Mutating a minibinder against Endonuclease V

The target is Endonuclease V, or possibly one domain of it: MTRINLVDPTELSRQHLVAEYRELPRIFALVRAAQSKGLRPSDLKAPTAYVLGRGHMLFFYDKCMFLLRRQQSLIREMRSRGYNPNFAYPNDLITGLDQHWLGDYEPTDAALAINRARIKERTK

The starting binder is: QNFDAADFAAMLLFFQEIAKTGSREEFRARAAEFRRLMRERGSSDFTEEEIDDILDDFEEMFFDDQ

Structure prediction before any mutation:
């Protein structure tokens, strides 16, 4: 099951990099659904920290600026490797989202350790 | 290595439609149809686990007291 990674995209295998690149934008559709229902971040029972299980995506709903920057970083790394990603206008991912979804996030060392352990477990 | 714009658009349309549901029963009916379609396509990047997690999160967000 593909998760949003926290490590620099240079650390990802081709398979993990491409998988996250395809998966990450889907979170913006989920946020739009919550917004269209009139929900705010305070209405969510999101985890307070990065988790791999239930709530993994919910944790990110109010961190859409982090998600946008990460998608841009994934695209840059894919281009650097010569993969030729076909994602025009990633800034459109946040168009129309209310300000309270557009938060940032700085991964802690604990969150990075969780992510690196997951990546190692899923290699091979 | 392409972003699948058609898959994203289909996902967006589905989530917009499910957000319009007014009852848990209506939501569950639309969610069941979505699960069936995703199984039949077989080409989705979502696993059954991911679909279940997403739909459970939405049901709780939409109809449970938070």
């Amino acid at each position: 099951m593909t998760r949003i990674n926290l490590v620099d995209p240079t650390e990802l295998s081709r398979q993990h990099l491409v998988a996250e690149y395809r998966e990450l934008p889907r979170i913006f559709a989920l946020v739009r659904a919550a917004q269209s229902k009139g929900l705010r971040p305070s209405d969510l029972k999101a985890p307070t920290a990065y988790v791999l299980g239930r709530g993994h995506m919910l944790f990110f709903y109010d961190k859409c600026m982090f998600l946008l920057r990460r998608q841009q970083s994934l695209i840059r790394e894919m281009r650097s490797r010569g993969y030729n990603p076909n994602f025009a206008y990633p800034n459109d991912l946040i168009t129309g989202l209310d300000q309270h979804w557009l938060g940032d996030y700085e991964p802690t060392d604990a969150a990075l350790a969780i992510n690196r352990a997951r990546i190692k477990e899923r290699t091979k | 290595q392409n972003f699948d714009a058609a898959d994203f658009a289909a996902m967006l349309l589905f989530f917009q439609e499910i957000a319009k549901t007014g009852s848990r029963e209506e939501f569950r009916a639309r969610a069941a149809e979505f699960r069936r379609l995703m199984r039949e396509r077989g080409s989705s990047d979502f696993t059954e686990e991911e679909i279940d997690d997403i739909l459970d999160d939405f049901e709780e967000m939409f109809f449970d007291d938070q």

All structures and effects on binding described here are a model's predictions, not measured results.

Round 1 tested F15->L, and the model output was greatly impaired binding. F15, in the binder's first helix, had rested against A29 and L30 of a target helix. With leucine there, the binder could not be placed reliably. Leucine is also hydrophobic, so the loss suggests that this patch needs the reach or broad face of the ring. The starting design remained the running best.

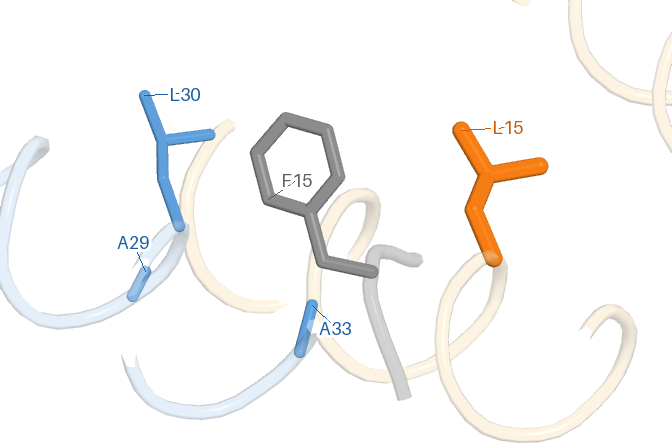
F15->L near target A29, L30 and A33, with the old side chain gray, the new one orange and target residues blue. Each close-up shows one of several predicted models, with close polar atoms joined by dashes; the description keeps to bonds found in a majority of the models.

Bearing F15->L and I18->L in round 2, the binder was predicted to bind much less strongly. Its I18, about a turn along from F15, had made no lasting contact with the target, and the variant had no dependable binding mode. Since F15->L had failed alone, this showed only that I18->L did not rescue it. Neither was kept.

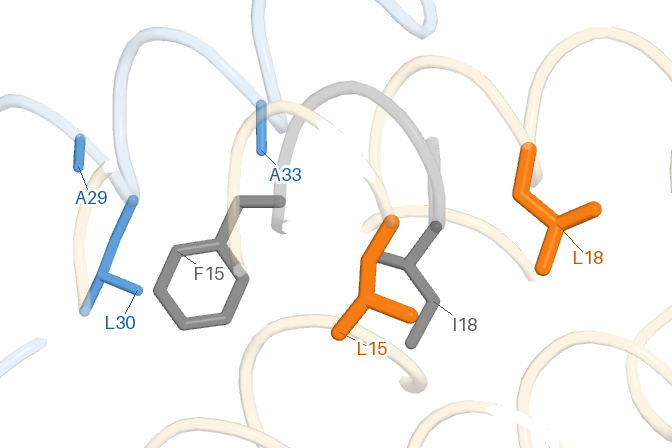
F15->L and I18->L, with target A29, L30 and A33.

As a result of F15->L and E50->D in round 3, predicted affinity fell sharply. E50, in the binder's third helix, had touched target M1 and hydrogen-bonded to the backbone of target T2, while lying near the like charge of target E23. Aspartate keeps the charge on a shorter side chain. The model found no convincing complex, which F15->L alone could account for, and the pair was dropped.

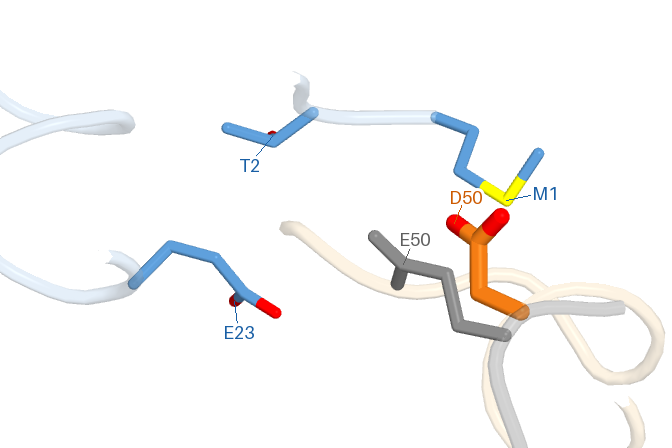
E50->D near target M1, T2 and E23.

Round 4 combined E50->D with F62->V, and the model indicated impaired binding. F62, late in the binder's third helix, had leaned on target K37 and L39. Valine is much smaller and might not reach them, but the variant's position was uncertain, and the two mutations could not be judged separately. Both were discarded.

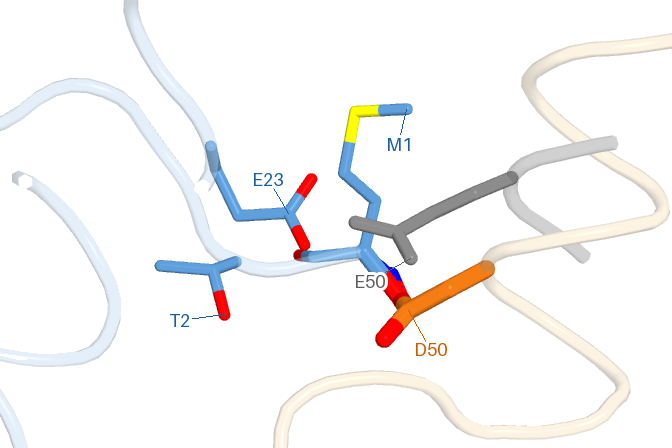
E50->D beside target M1, T2 and E23.

With D53->E in round 5, the binder was predicted to bind more strongly. D53, in its third helix, had only grazed target M1, R3 and R54. Glutamate, longer by one methylene, formed a salt bridge with target R3 and packed against target M57. The extra reach presumably put the charge where it could pair, outweighing a lost contact between binder N2 and target N86. This variant became the running best.

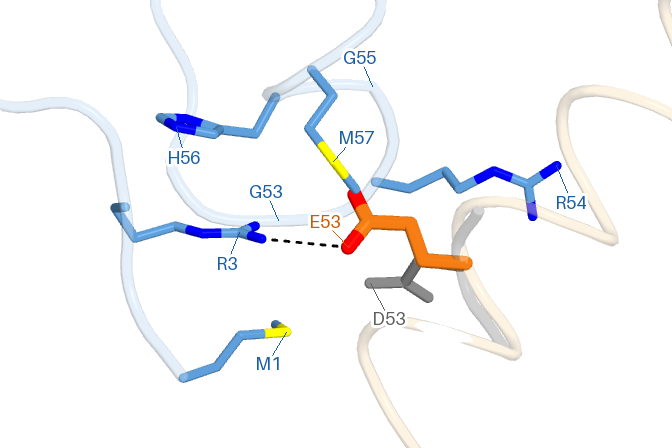
D53->E among target residues including M1, R3, R54 and M57.

After E50->D alone in round 6, predicted affinity roughly held. The aspartate gave up the contacts with target M1 and T2 and stayed near the negative charge of target E23. Elsewhere, binder N2 and F3 picked up contacts with target N86, while binder D45 lost its salt bridge and packing with target R26. Gains and losses may have cancelled, and the running best kept E50.

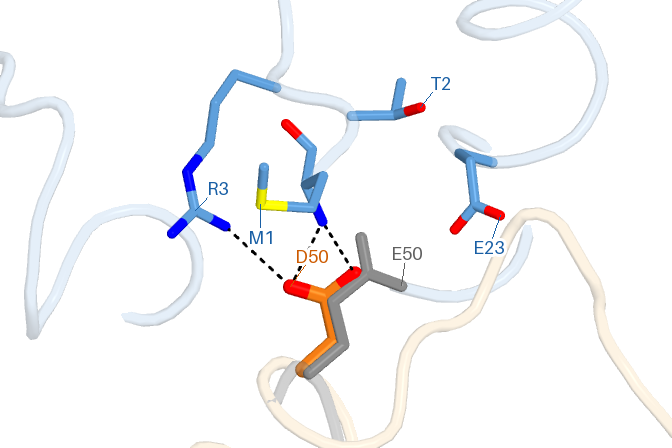
E50->D with target M1, T2, R3 and E23.

For F62->L in round 7, the model gave severely impaired binding. The binder's ring had covered target L39 and K37, whose long carbon chain offers a hydrophobic surface despite its charged tip. No trustworthy complex emerged with leucine. Together with the valine in round 4, this suggested that smaller aliphatic residues cover the spot poorly, and F62 was retained.

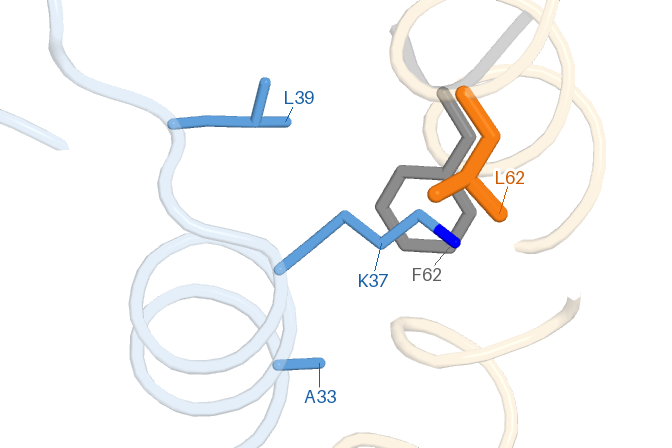
F62->L near target A33, K37 and L39.

Carrying L12->S and E50->D in round 8, the binder was predicted to bind much more strongly. L12, in its first helix, had packed against target A29 and R32, whereas serine merely brushed A29. Binder D50 touched target M1 and hydrogen-bonded to its backbone, and was no longer close to target E23. The changes at target N86 and R26 seen in round 6 recurred.

This variant differed from that of round 6 only by L12->S, so the serine made the difference when D50 was present. Its own contacts do not explain the gain, though removing bulk may have let the binder settle differently. Both mutations joined E53 in the running best.

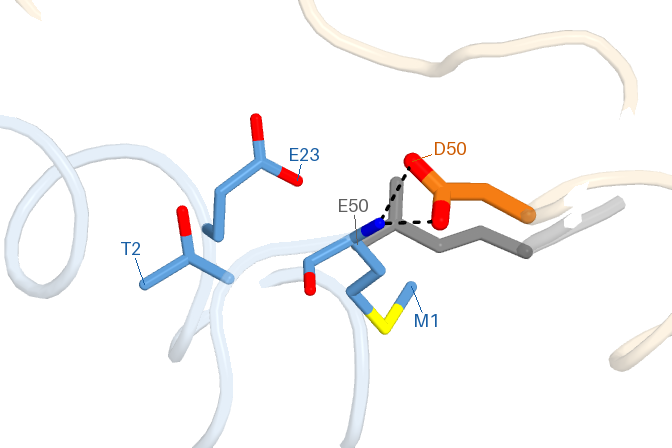
E50->D next to target M1, T2 and E23.

In round 9, A19->F caused a steep drop in predicted affinity. A19, late in the binder's first helix, had nestled against target A33 while its backbone hydrogen-bonded to target K37. The variant could not be positioned with any certainty. Where the chains approach this closely, a phenyl ring probably has no room, and alanine stayed.

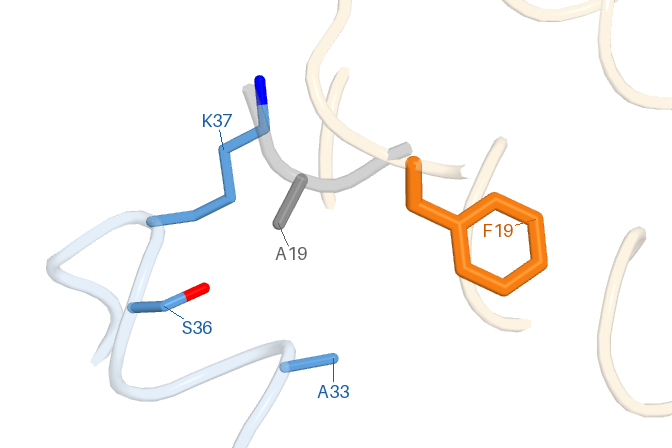
A19->F near target A33, S36 and K37.

Round 10 tried F58->A, for which the model returned greatly impaired binding. F58, in the binder's third helix, had lain against target L30 and A33, on the same target helix that binder F15 touched. No reliable complex was found with alanine. Cutting the ring down to a methyl group likely left a hollow in the hydrophobic middle of the interface, and the mutation was rejected.

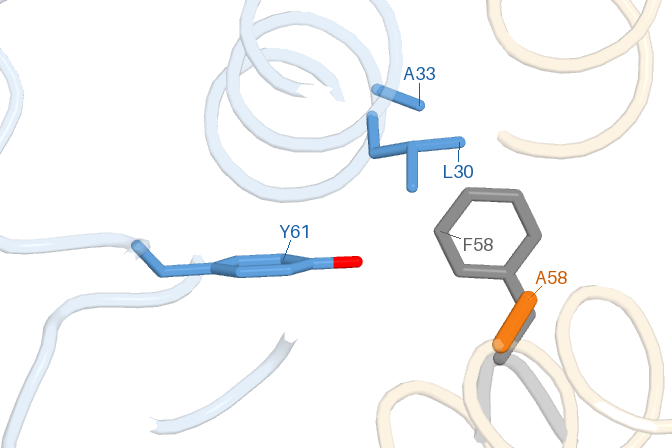
F58->A with target L30, A33 and Y61.

Bearing A19->M and D45->Y in round 11, the binder was expected to bind far less strongly. D45, in a binder loop, had formed a salt bridge with target R22, although it also sat near target E23. Tyrosine removed that charge, while methionine added bulk where A19 had met target A33. Either could have done the harm, and the model gave no dependable structure to tell them apart. Neither was carried forward.

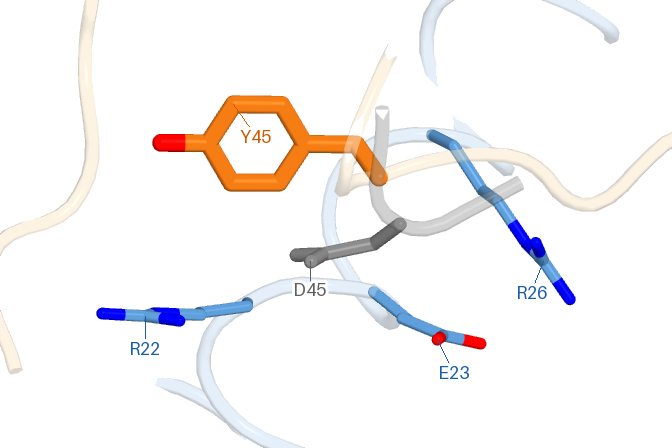
D45->Y near target R22, E23 and R26.

As a result of M61->V in round 12, computed affinity decreased greatly. M61, in the binder's third helix, had reached into a hydrophobic cluster of target L39, L44, L58 and Y61. The valine variant had no settled placement. A long, flexible methionine can adapt to such a pocket, whereas short, branched valine probably cannot fill it and is also less suited to a helix. M61 was kept.

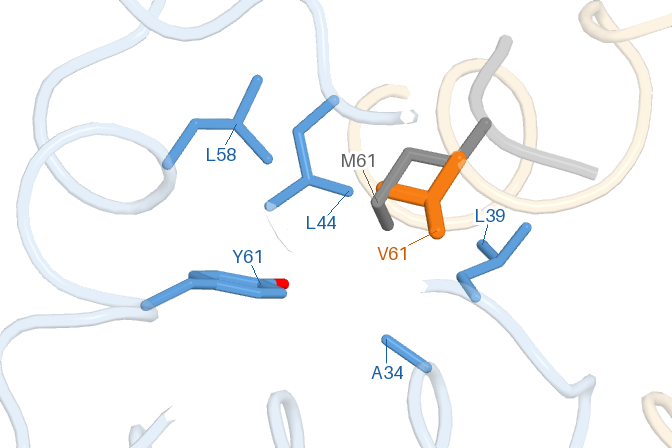
M61->V among target A34, L39, L44, L58 and Y61.

Round 13 tested the reversion D50->E, and the model output was strongly impaired binding. Binder D50 had packed against target M1 and hydrogen-bonded to its backbone, but glutamate yielded no credible complex. The two acids had performed about equally in round 6, when the binder still had L12. The gain in round 8 therefore appeared to need S12 and D50 together, perhaps because the fit allowed by serine suited only the shorter acid. D50 remained.

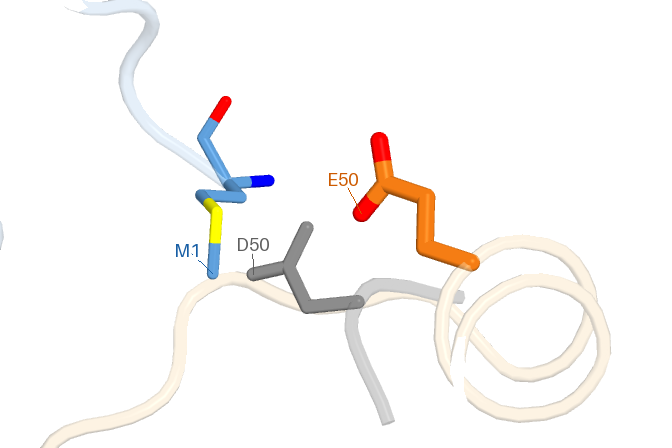
D50->E beside target M1.

With A19->G in round 14, the binder was predicted to bind much less strongly. Glycine only skimmed target A33, S36 and K37, losing alanine's packing and backbone hydrogen bond. Binder N2 also let go of target N86, and binder F3 left target P25 and F87. New contacts from binder F3 to target V18, E53 to target R54, and E60 to target K45 did not compensate. Glycine may have loosened the helix as well as removing a useful methyl group. Alanine, apparently the size this spot suits, was retained.

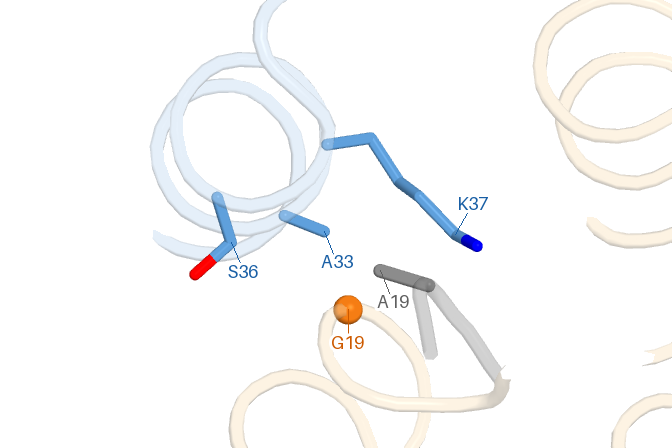
A19->G with target A33, S36 and K37.

Following T21->Y in round 15, predicted affinity dropped steeply. T21, in the loop after the binder's first helix, had hydrogen-bonded to target K37 through its backbone. The variant's placement was too uncertain to interpret. Tyrosine has the same backbone atoms, so the old contact does not directly explain the loss, although a large ring might crowd or reshape the loop. The running best was unchanged.

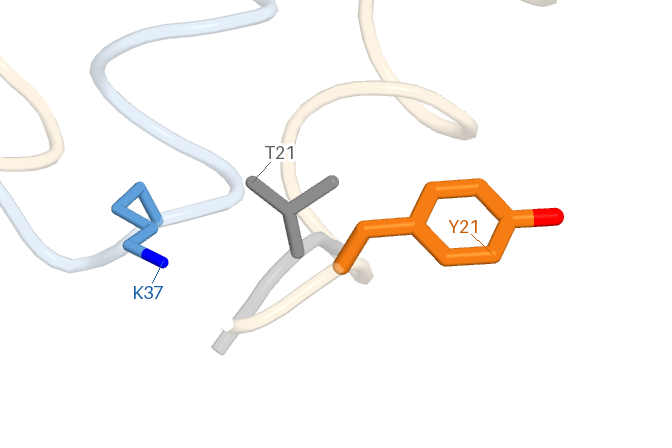
T21->Y near target K37.

For Q1->S in round 16, the model indicated improved binding. In the running best, Q1 at the binder's N-terminus had rested against target V18. Serine instead formed a hydrogen bond with target R22. A small polar residue probably suited this arginine-bearing edge better than the long, flexible glutamine, and the variant became the running best.

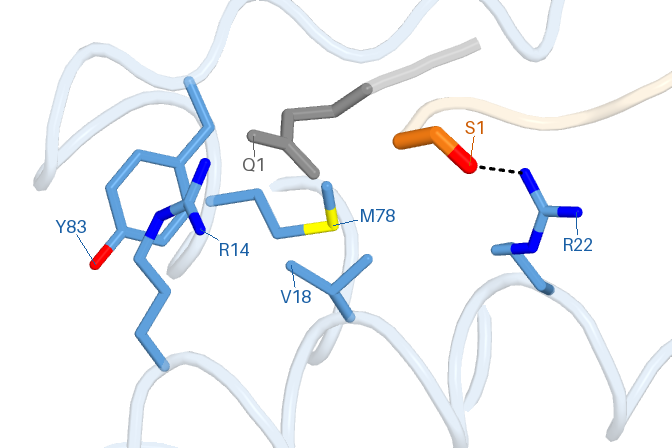
Q1->S among target R14, V18, R22, M78 and Y83.

The best design overall carried Q1->S, L12->S, E50->D and D53->E. It had a confidently modelled interface and was predicted to bind far better than the starting binder.

Its sequence is: SNFDAADFAAMSLFFQEIAKTGSREEFRARAAEFRRLMRERGSSDFTEEDIDEILDDFEEMFFDDQ

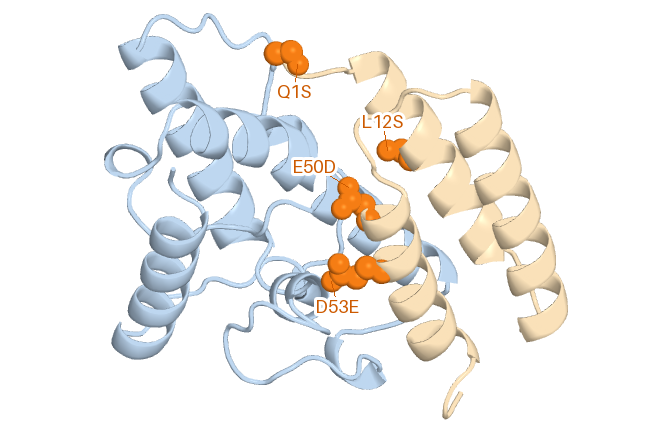
The final complex, with the target pale blue, the binder pale orange and the side chains that differ from the start as orange spheres.

Against this target, the predictions favor a well-filled hydrophobic center. That means phenylalanines at binder positions 15, 58 and 62, covering target A29, L30, A33, K37 and L39, and a long, flexible methionine at 61 for the pocket of target L39, L44, L58 and Y61. Binder position 19 favors alanine against target A33, with the backbone there and at binder T21 bonding to target K37.

Around that center, the predictions favor acids of suitable length facing the target's arginines. Binder E53 reaches target R3, and binder D50, best accompanied by a small serine at 12, meets target M1 and, in the final model, R26. Binder D45 pairs with target R22, and binder D57 and E60 with target R54, though these were never tested individually. At the binder's N-terminus, serine suits target R22, while the untested N2 and F3 lie along target Y21, P25 and the loop from N84 to F87.

The changes the model disfavors are shrinking the central hydrophobic side chains, putting bulk at binder positions 19 or 21, placing glycine at 19, and pairing serine at 12 with glutamate at 50.